The binder covers a surface of an Actinomycetota YlxR domain-containing protein that is formed from several loops, a short helical stretch and part of a strand. Arginines are plentiful here, with a few nonpolar side chains among them. The binder is a 90-residue minibinder, and each mutant is compared with the template, meaning the best design so far. All structures and binding effects described here are computed, and none is measured.

Target sequence: MAANEPERQCIGCGYRGAQSGFLRLTVDLDTEPPRVVVAGEAVRRGRGAYLCRRRACLDRALHRRAFQRAFRASVMVAEEELAAALECAPAGGQANEMGE

Starting binder: HKLSKEEQKYYEERLEKKFDKFYKKNESIFEKFYNPKDPKKASKEERERYAVLNKIALRYNKLLNILDDEPEKFTEESLEELESLMEKYL

The two are predicted to dock like this:
């Protein structure tokens, strides 16, 4: 049924579902310190992490240090940027600024 | 230098397996430094250890990016060098 869409798991709550249902995240390794950024499917670099599009999942991931564990390195998380991405809705909303 | 899909999977699995061991061996140091408030309680020795471990972790992430997205830039030498660094902390 969903043959072309891999199953992913939210790093906040552990819910499993189709990749398109999540906010996709990756790490910009060109910043100091490296930053978690929102990634589109076409510009994926390396390992990704996935988050339900709900503020509660962002909060849980921050509290549990799920980003650092998912990427297994010291990474900066700009809470405000990720929260804004969750609020902008997924329909074409992958135009967030990177590098901040 | 060109990698087949099979070679990419081989190197990715080799790298991941080695990094998993490295990470698990050093997990207590990594965990201490993931929370920004906690690094202030670390000894000088722990801070110096983490600085090295984190650089290794970042090189691991960069090499994974290369294998996944830019495999033409991959060299076995870069993997061997990284594995040697990780071995020092196993």
């Amino acid at each position: 049924m969903a043959a072309n869409e891999p199953e992913r798991q939210c790093i906040g709550c552990g819910y499993r579902g189709a990749q398109s249902g999540f906010l996709r995240l990756t790490v910009d390794l060109d910043t100091e310190p490296p930053r978690v950024v929102v990634a589109g499917e076409a510009v994926r670099r390396g390992r990704g992490a996935y988050l339900c599009r709900r503020r509660a999942c962002l909060d849980r991931a921050l509290h549990r240090r799920a980003f650092q564990r998912a990427f297994r390195a010291s990474v900066m998380v700009a809470e405000e940027e990720l929260a804004a991405a969750l609020e902008c809705a997924p329909a074409g909303g992958q135009a967030n600024e990177m590098g901040e | 230098h060109k990698l087949s899909k099979e070679e990419q999977k081989y190197y990715e699995e080799r790298l991941e397996k080695k990094f998993d061991k490295f990470y698990k061996k050093n997990e207590s140091i990594f965990e201490k430094f993931y929370n920004p408030k906690d690094p202030k309680k670390a000894s000088k020795e722990e801070r110096e250890r983490y600085a090295v471990l984190n650089k290794i972790a970042l090189r691991y992430n960069k090499l994974l990016n290369i294998l996944d997205d830019e495999p033409e830039k991959f060299t076995e030498e870069s993997l061997e060098e990284l594995e040697s660094l990780m071995e020092k902390y196993l």

The first mutant combines N54->F and D69->Q, both in the binder's second helix, and is predicted to impair binding. One substitution replaces an amide with an aromatic ring, and the other removes a negative charge. Neither the starting design nor the mutant docks in a reliable orientation, so contacts cannot explain the result or assign it to either substitution.

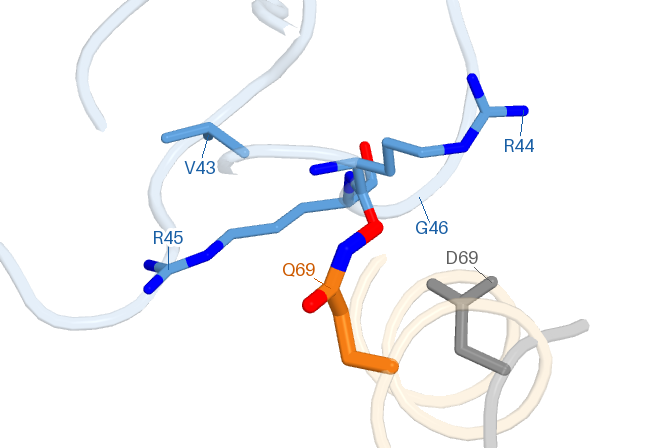
D69->Q is shown near target R44, R45 and G46, with the old side chain gray, the new one orange and the target's residues blue. Throughout, dashed lines are the polar contacts of just the one model drawn; the text goes by what most predictions agree on, which may be fewer bonds.

With E16->M, in the first helix, predicted affinity falls. Again there is no dependable model of the complex, although giving up a carboxylate is plausibly costly against so basic a surface.

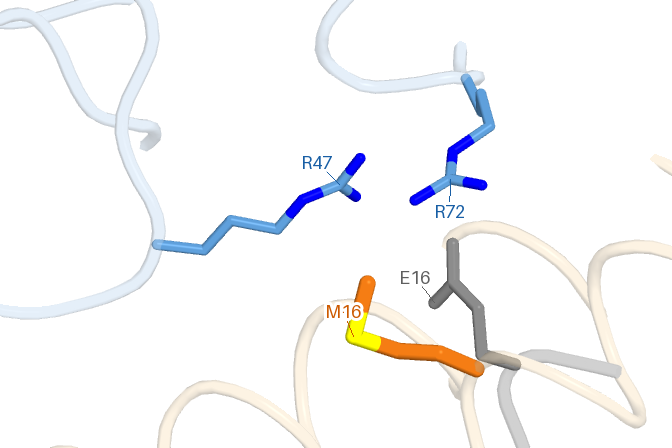
E16->M is shown with target R47 and R72.

Y34->F, also in the first helix, is predicted to improve binding greatly. The complex now takes on a well-defined arrangement, with F34 lying against target Q68, R69, R72 and A73. Only a hydroxyl has been removed, which suggests that this patch, including the nonpolar stems of its arginines, suits a ring with no polar tip. This mutant becomes the template.

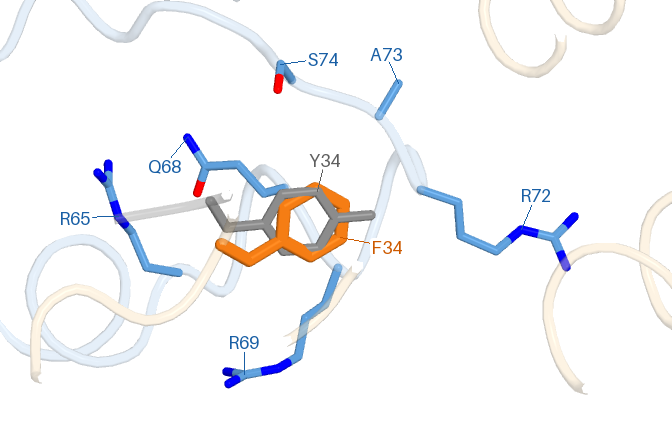
Y34->F is shown with target Q68, R69, R72 and A73.

Y60->S, in the second helix, scores far below the template. Y60 forms a hydrogen bond to target R72, whereas the serine mutant has no reliable placement on the target. Serine keeps a hydroxyl but probably cannot reach as far, and it lacks the supporting bulk of the ring.

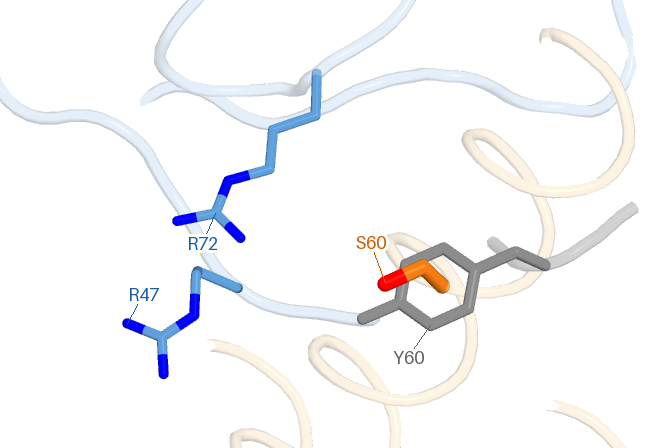
Y60->S is shown with target R47 and R72.

Together, N65->E and D68->E are predicted to be beneficial. At position 65 of the second helix, asparagine only grazes target L29 and R44, and glutamate is similarly loose against V27, L29, R45 and G46. Nearby, D68 merely brushes target R45 and G46, while E68 rests on G46 and hydrogen-bonds to its backbone. Longer reach and added negative charge may both suit this basic loop, but their contributions cannot be separated. Both substitutions enter the template.

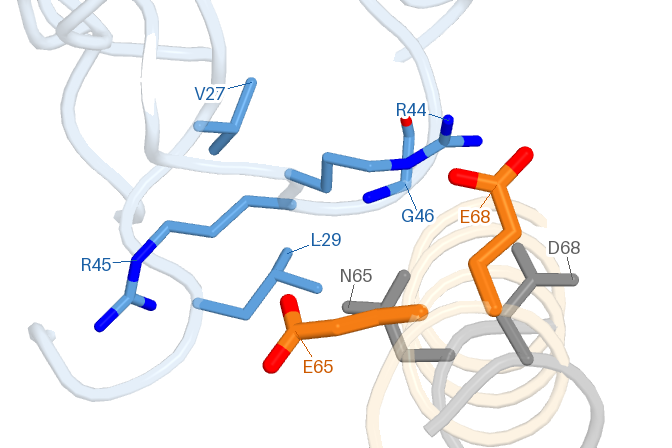
N65->E and D68->E are shown with target V27, L29, R44, R45 and G46.

For A57->E, in the second helix, predicted affinity falls sharply. A57 makes only light contact with target R72 and A73, yet the glutamate mutant loses its defined binding mode. There is probably too little room for a long, charged side chain, even beside an arginine.

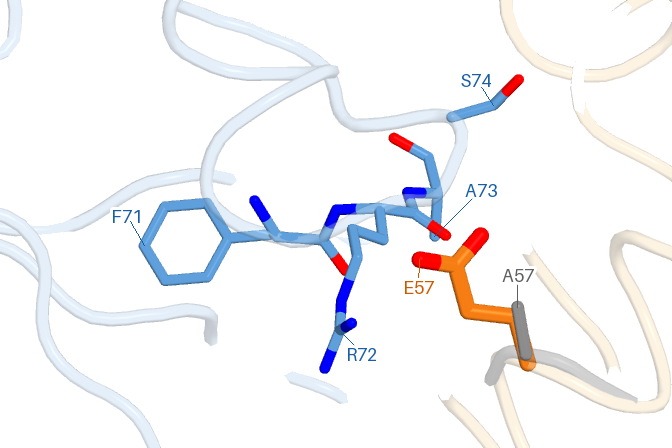
A57->E is laid onto the earlier design's pose, beside target F71, R72, A73 and S74.

F34->L is predicted to be strongly deleterious. Leucine still sits against target R72 and A73 and gains a backbone hydrogen bond with R65, but it gives up the packing on Q68 and R69. Elsewhere, binder E16 loses its salt bridge to target R72, binder N61 leaves target L29, and binder E68 moves its hydrogen bond from the backbone of target G46 to that of R47. The ring thus seems to help position the whole binder.

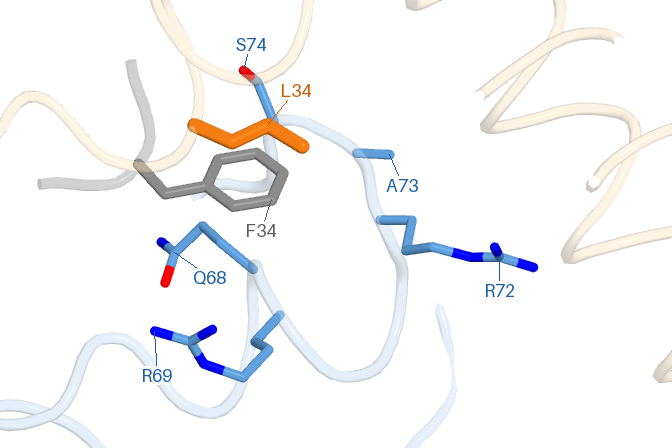
F34->L is shown with target Q68, R69, R72 and A73.

Y23->Q, in the first helix, is far inferior by the score. Tyrosine packs against target R72, and glutamine replaces that contact with a hydrogen bond, while binder E68 loses its hold on target G46. A broad aromatic face appears to serve this arginine better than an amide does.

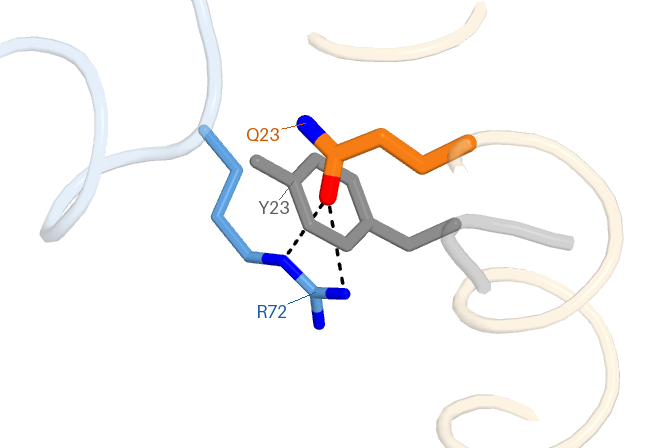
Y23->Q is shown with target R72.

F34->S is predicted to impair binding severely. The ring's contacts with target Q68, R69, R72 and A73 give way to an uncertain complex, presumably because a small, polar side chain cannot cover that patch.

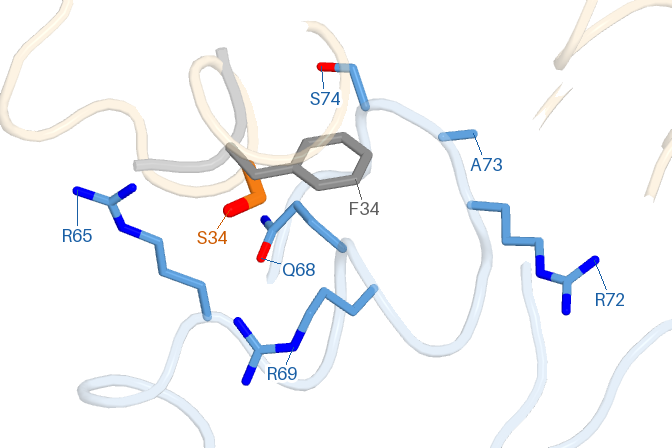
F34->S is shown with target Q68, R69, R72 and A73.

F34->A likewise scores far below the template. It too leaves the binder without a settled orientation. Since alanine is nonpolar, the loss of side-chain surface is a likelier common cause than the polarity of serine.

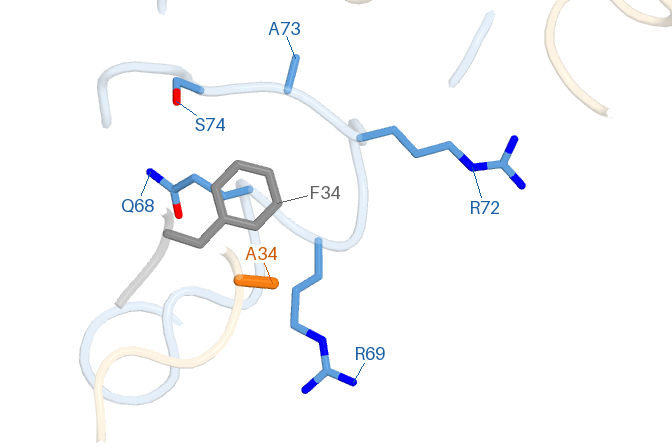
F34->A is shown with target Q68, R69, R72 and A73.

Pairing L58->N with D69->S in the second helix causes a large drop in predicted affinity. In the template, L58 packs against target P34 and A73, and D69 lies at the fringe of target R44, R45 and G46. The mutant cannot be placed with confidence. Losing a hydrophobic contact, losing a charge, or both could be responsible.

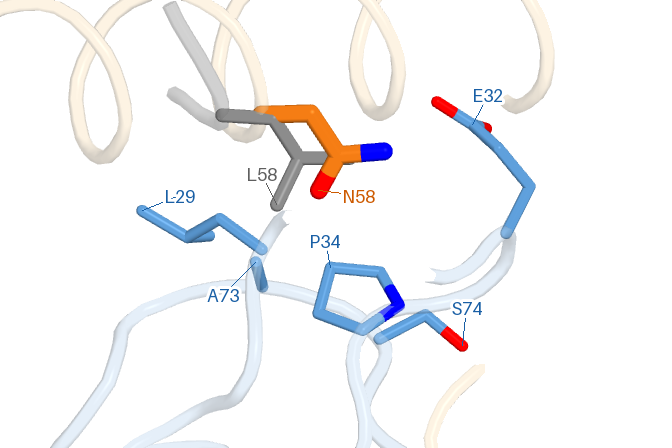
L58->N is shown with target L29, P34, A73 and S74.

E16->D is predicted to be deleterious. E16 forms salt bridges with target R47 and R72, but aspartate, one methylene shorter, holds no lasting contact. Taken with the methionine mutant, this suggests that the position needs both the charge and the length of glutamate.

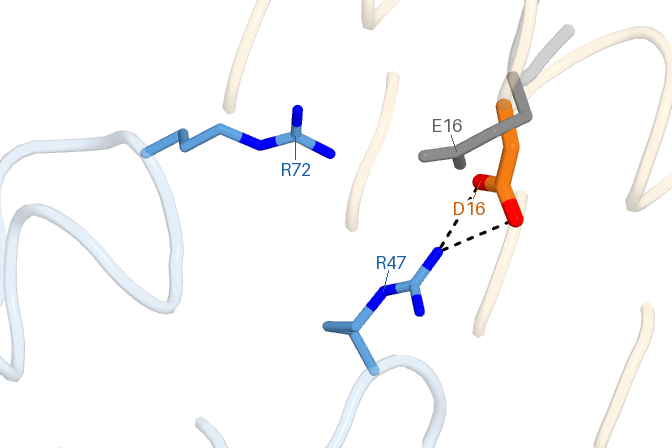
E16->D is shown with target R47 and R72.

F19->W, in the first helix, is predicted to weaken binding greatly. F19 lies against target R72, and with tryptophan the complex is no longer well defined. The larger double ring may not fit the space around this arginine.

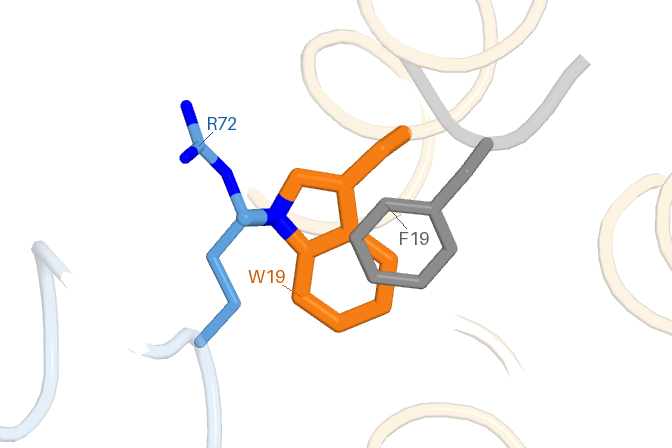
F19->W is shown with target R72.

With N61->L, in the second helix, predicted affinity rises. Asparagine packs against target L29 and hydrogen-bonds to the backbone of F71, whereas leucine packs against both L29 and R47. Better nonpolar contact apparently outweighs the lost hydrogen bond, even though binder L58 also parts from target A73. L61 is carried into the template.

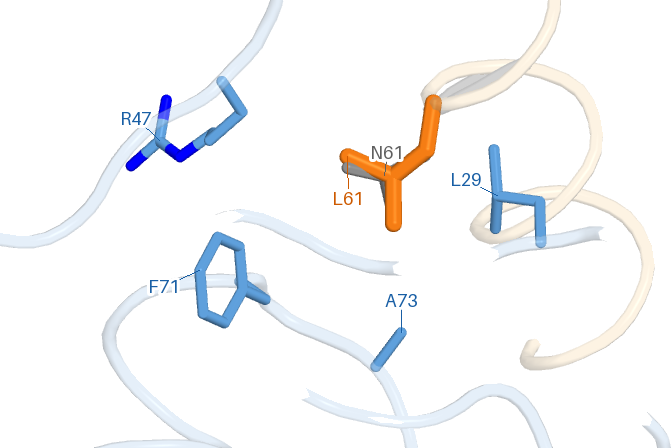
N61->L is shown with target L29, R47, F71 and A73.

E68->D, which restores the starting residue, is predicted to be neutral. In the current template E68 leans on target R45. Aspartate keeps that contact, adds packing on G46 and hydrogen-bonds to the G46 backbone. The added contacts bring no clear advantage, and the length of the acid seems unimportant in this setting. The template keeps E68.

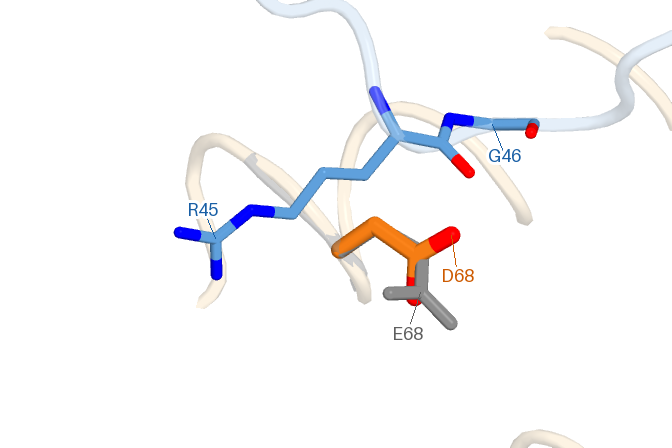
E68->D is shown with target R45 and G46.

F34->I scores below the template. Isoleucine retains target Q68 and R72 but loses R69 and A73. Binder E31 also slips off target R69, and binder L64 off target G46. As with leucine, a branched aliphatic side chain seems to cover only part of the patch that the flat ring spans.

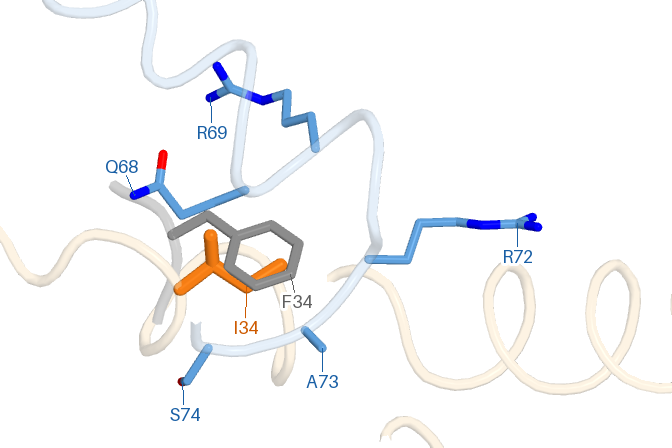
F34->I is shown with target Q68, R69, R72 and A73.

Combining F19->H and E68->I leaves predicted affinity about unchanged. Histidine packs against target R72 as phenylalanine does, and position 68 shifts its contact from target R45 to G46. Binder D69 gains a hydrogen bond to the backbone of target G46, while target R72 loses its salt bridge with binder E16 and its hydrogen bond with binder Y60. Gains and losses may cancel, so neither substitution can be called neutral alone. Neither is kept.

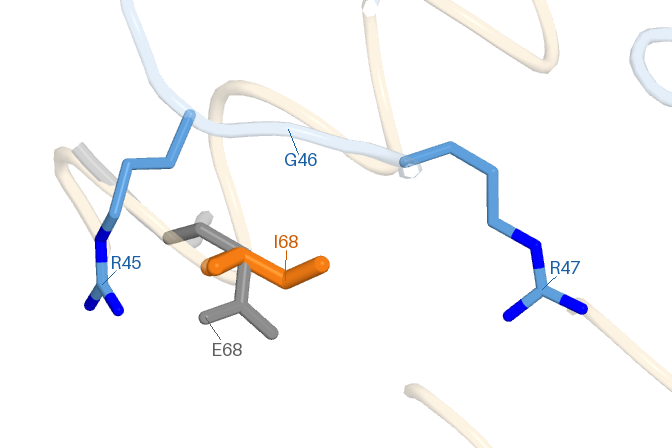
E68->I is shown with target R45, G46 and R47.

E65->V is also predicted to be neutral. The salt bridge that E65 makes with target R44 in this template is exchanged for packing against R45. This position seems able to use either kind of contact, and the template is unchanged.

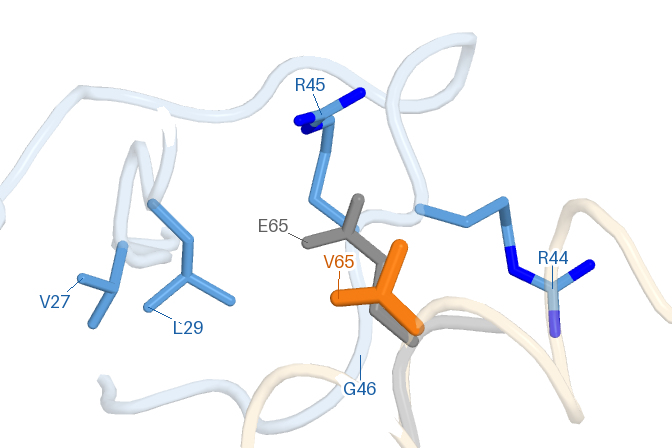
E65->V is shown with target V27, L29, R44, R45 and G46.

The best design overall carries Y34->F, N61->L, N65->E and D68->E. It scores far above the starting binder, and its modelled interface is well defined.

Final binder: HKLSKEEQKYYEERLEKKFDKFYKKNESIFEKFFNPKDPKKASKEERERYAVLNKIALRYLKLLEILEDEPEKFTEESLEELESLMEKYL

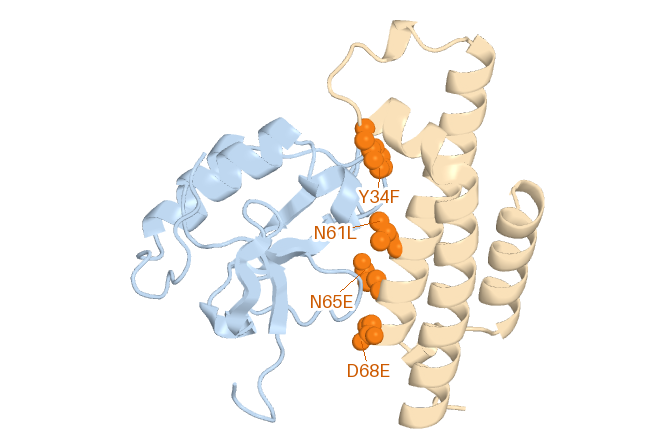
The final complex is shown with the target pale blue, the binder pale orange and the side chains that differ from the start as orange spheres.

The predictions favor a binder that surrounds target R72 and covers the patch beside it. At binder position 34, phenylalanine spans target Q68, R69, R72 and A73 and is preferred to tyrosine, leucine, isoleucine, serine and alanine. Around target R72, the models favor a full-length glutamate at binder position 16, which also reaches target R47, a single ring at 19, and tyrosines at 23 and 60. Binder D20 adds a salt bridge to that arginine, and binder Y50 and N54 hydrogen-bond to target S74, although none of these three is tested alone.

Along the second helix, the predictions favor a small residue at 57 and leucine at 61, against target L29 and R47. Binder L58 supplies nonpolar contact with target P34, though it is changed only as part of a pair. Positions 65 and 68, facing the target loop from R44 to G46, appear tolerant of both acidic and aliphatic side chains. The changes to avoid are shortening or neutralizing E16, enlarging F19, replacing Y23, F34 or Y60 with the nonaromatic residues tried here, and putting a long acid at 57. Even on this arginine-rich surface, negative charge is predicted to help only where it fits and reaches a partner.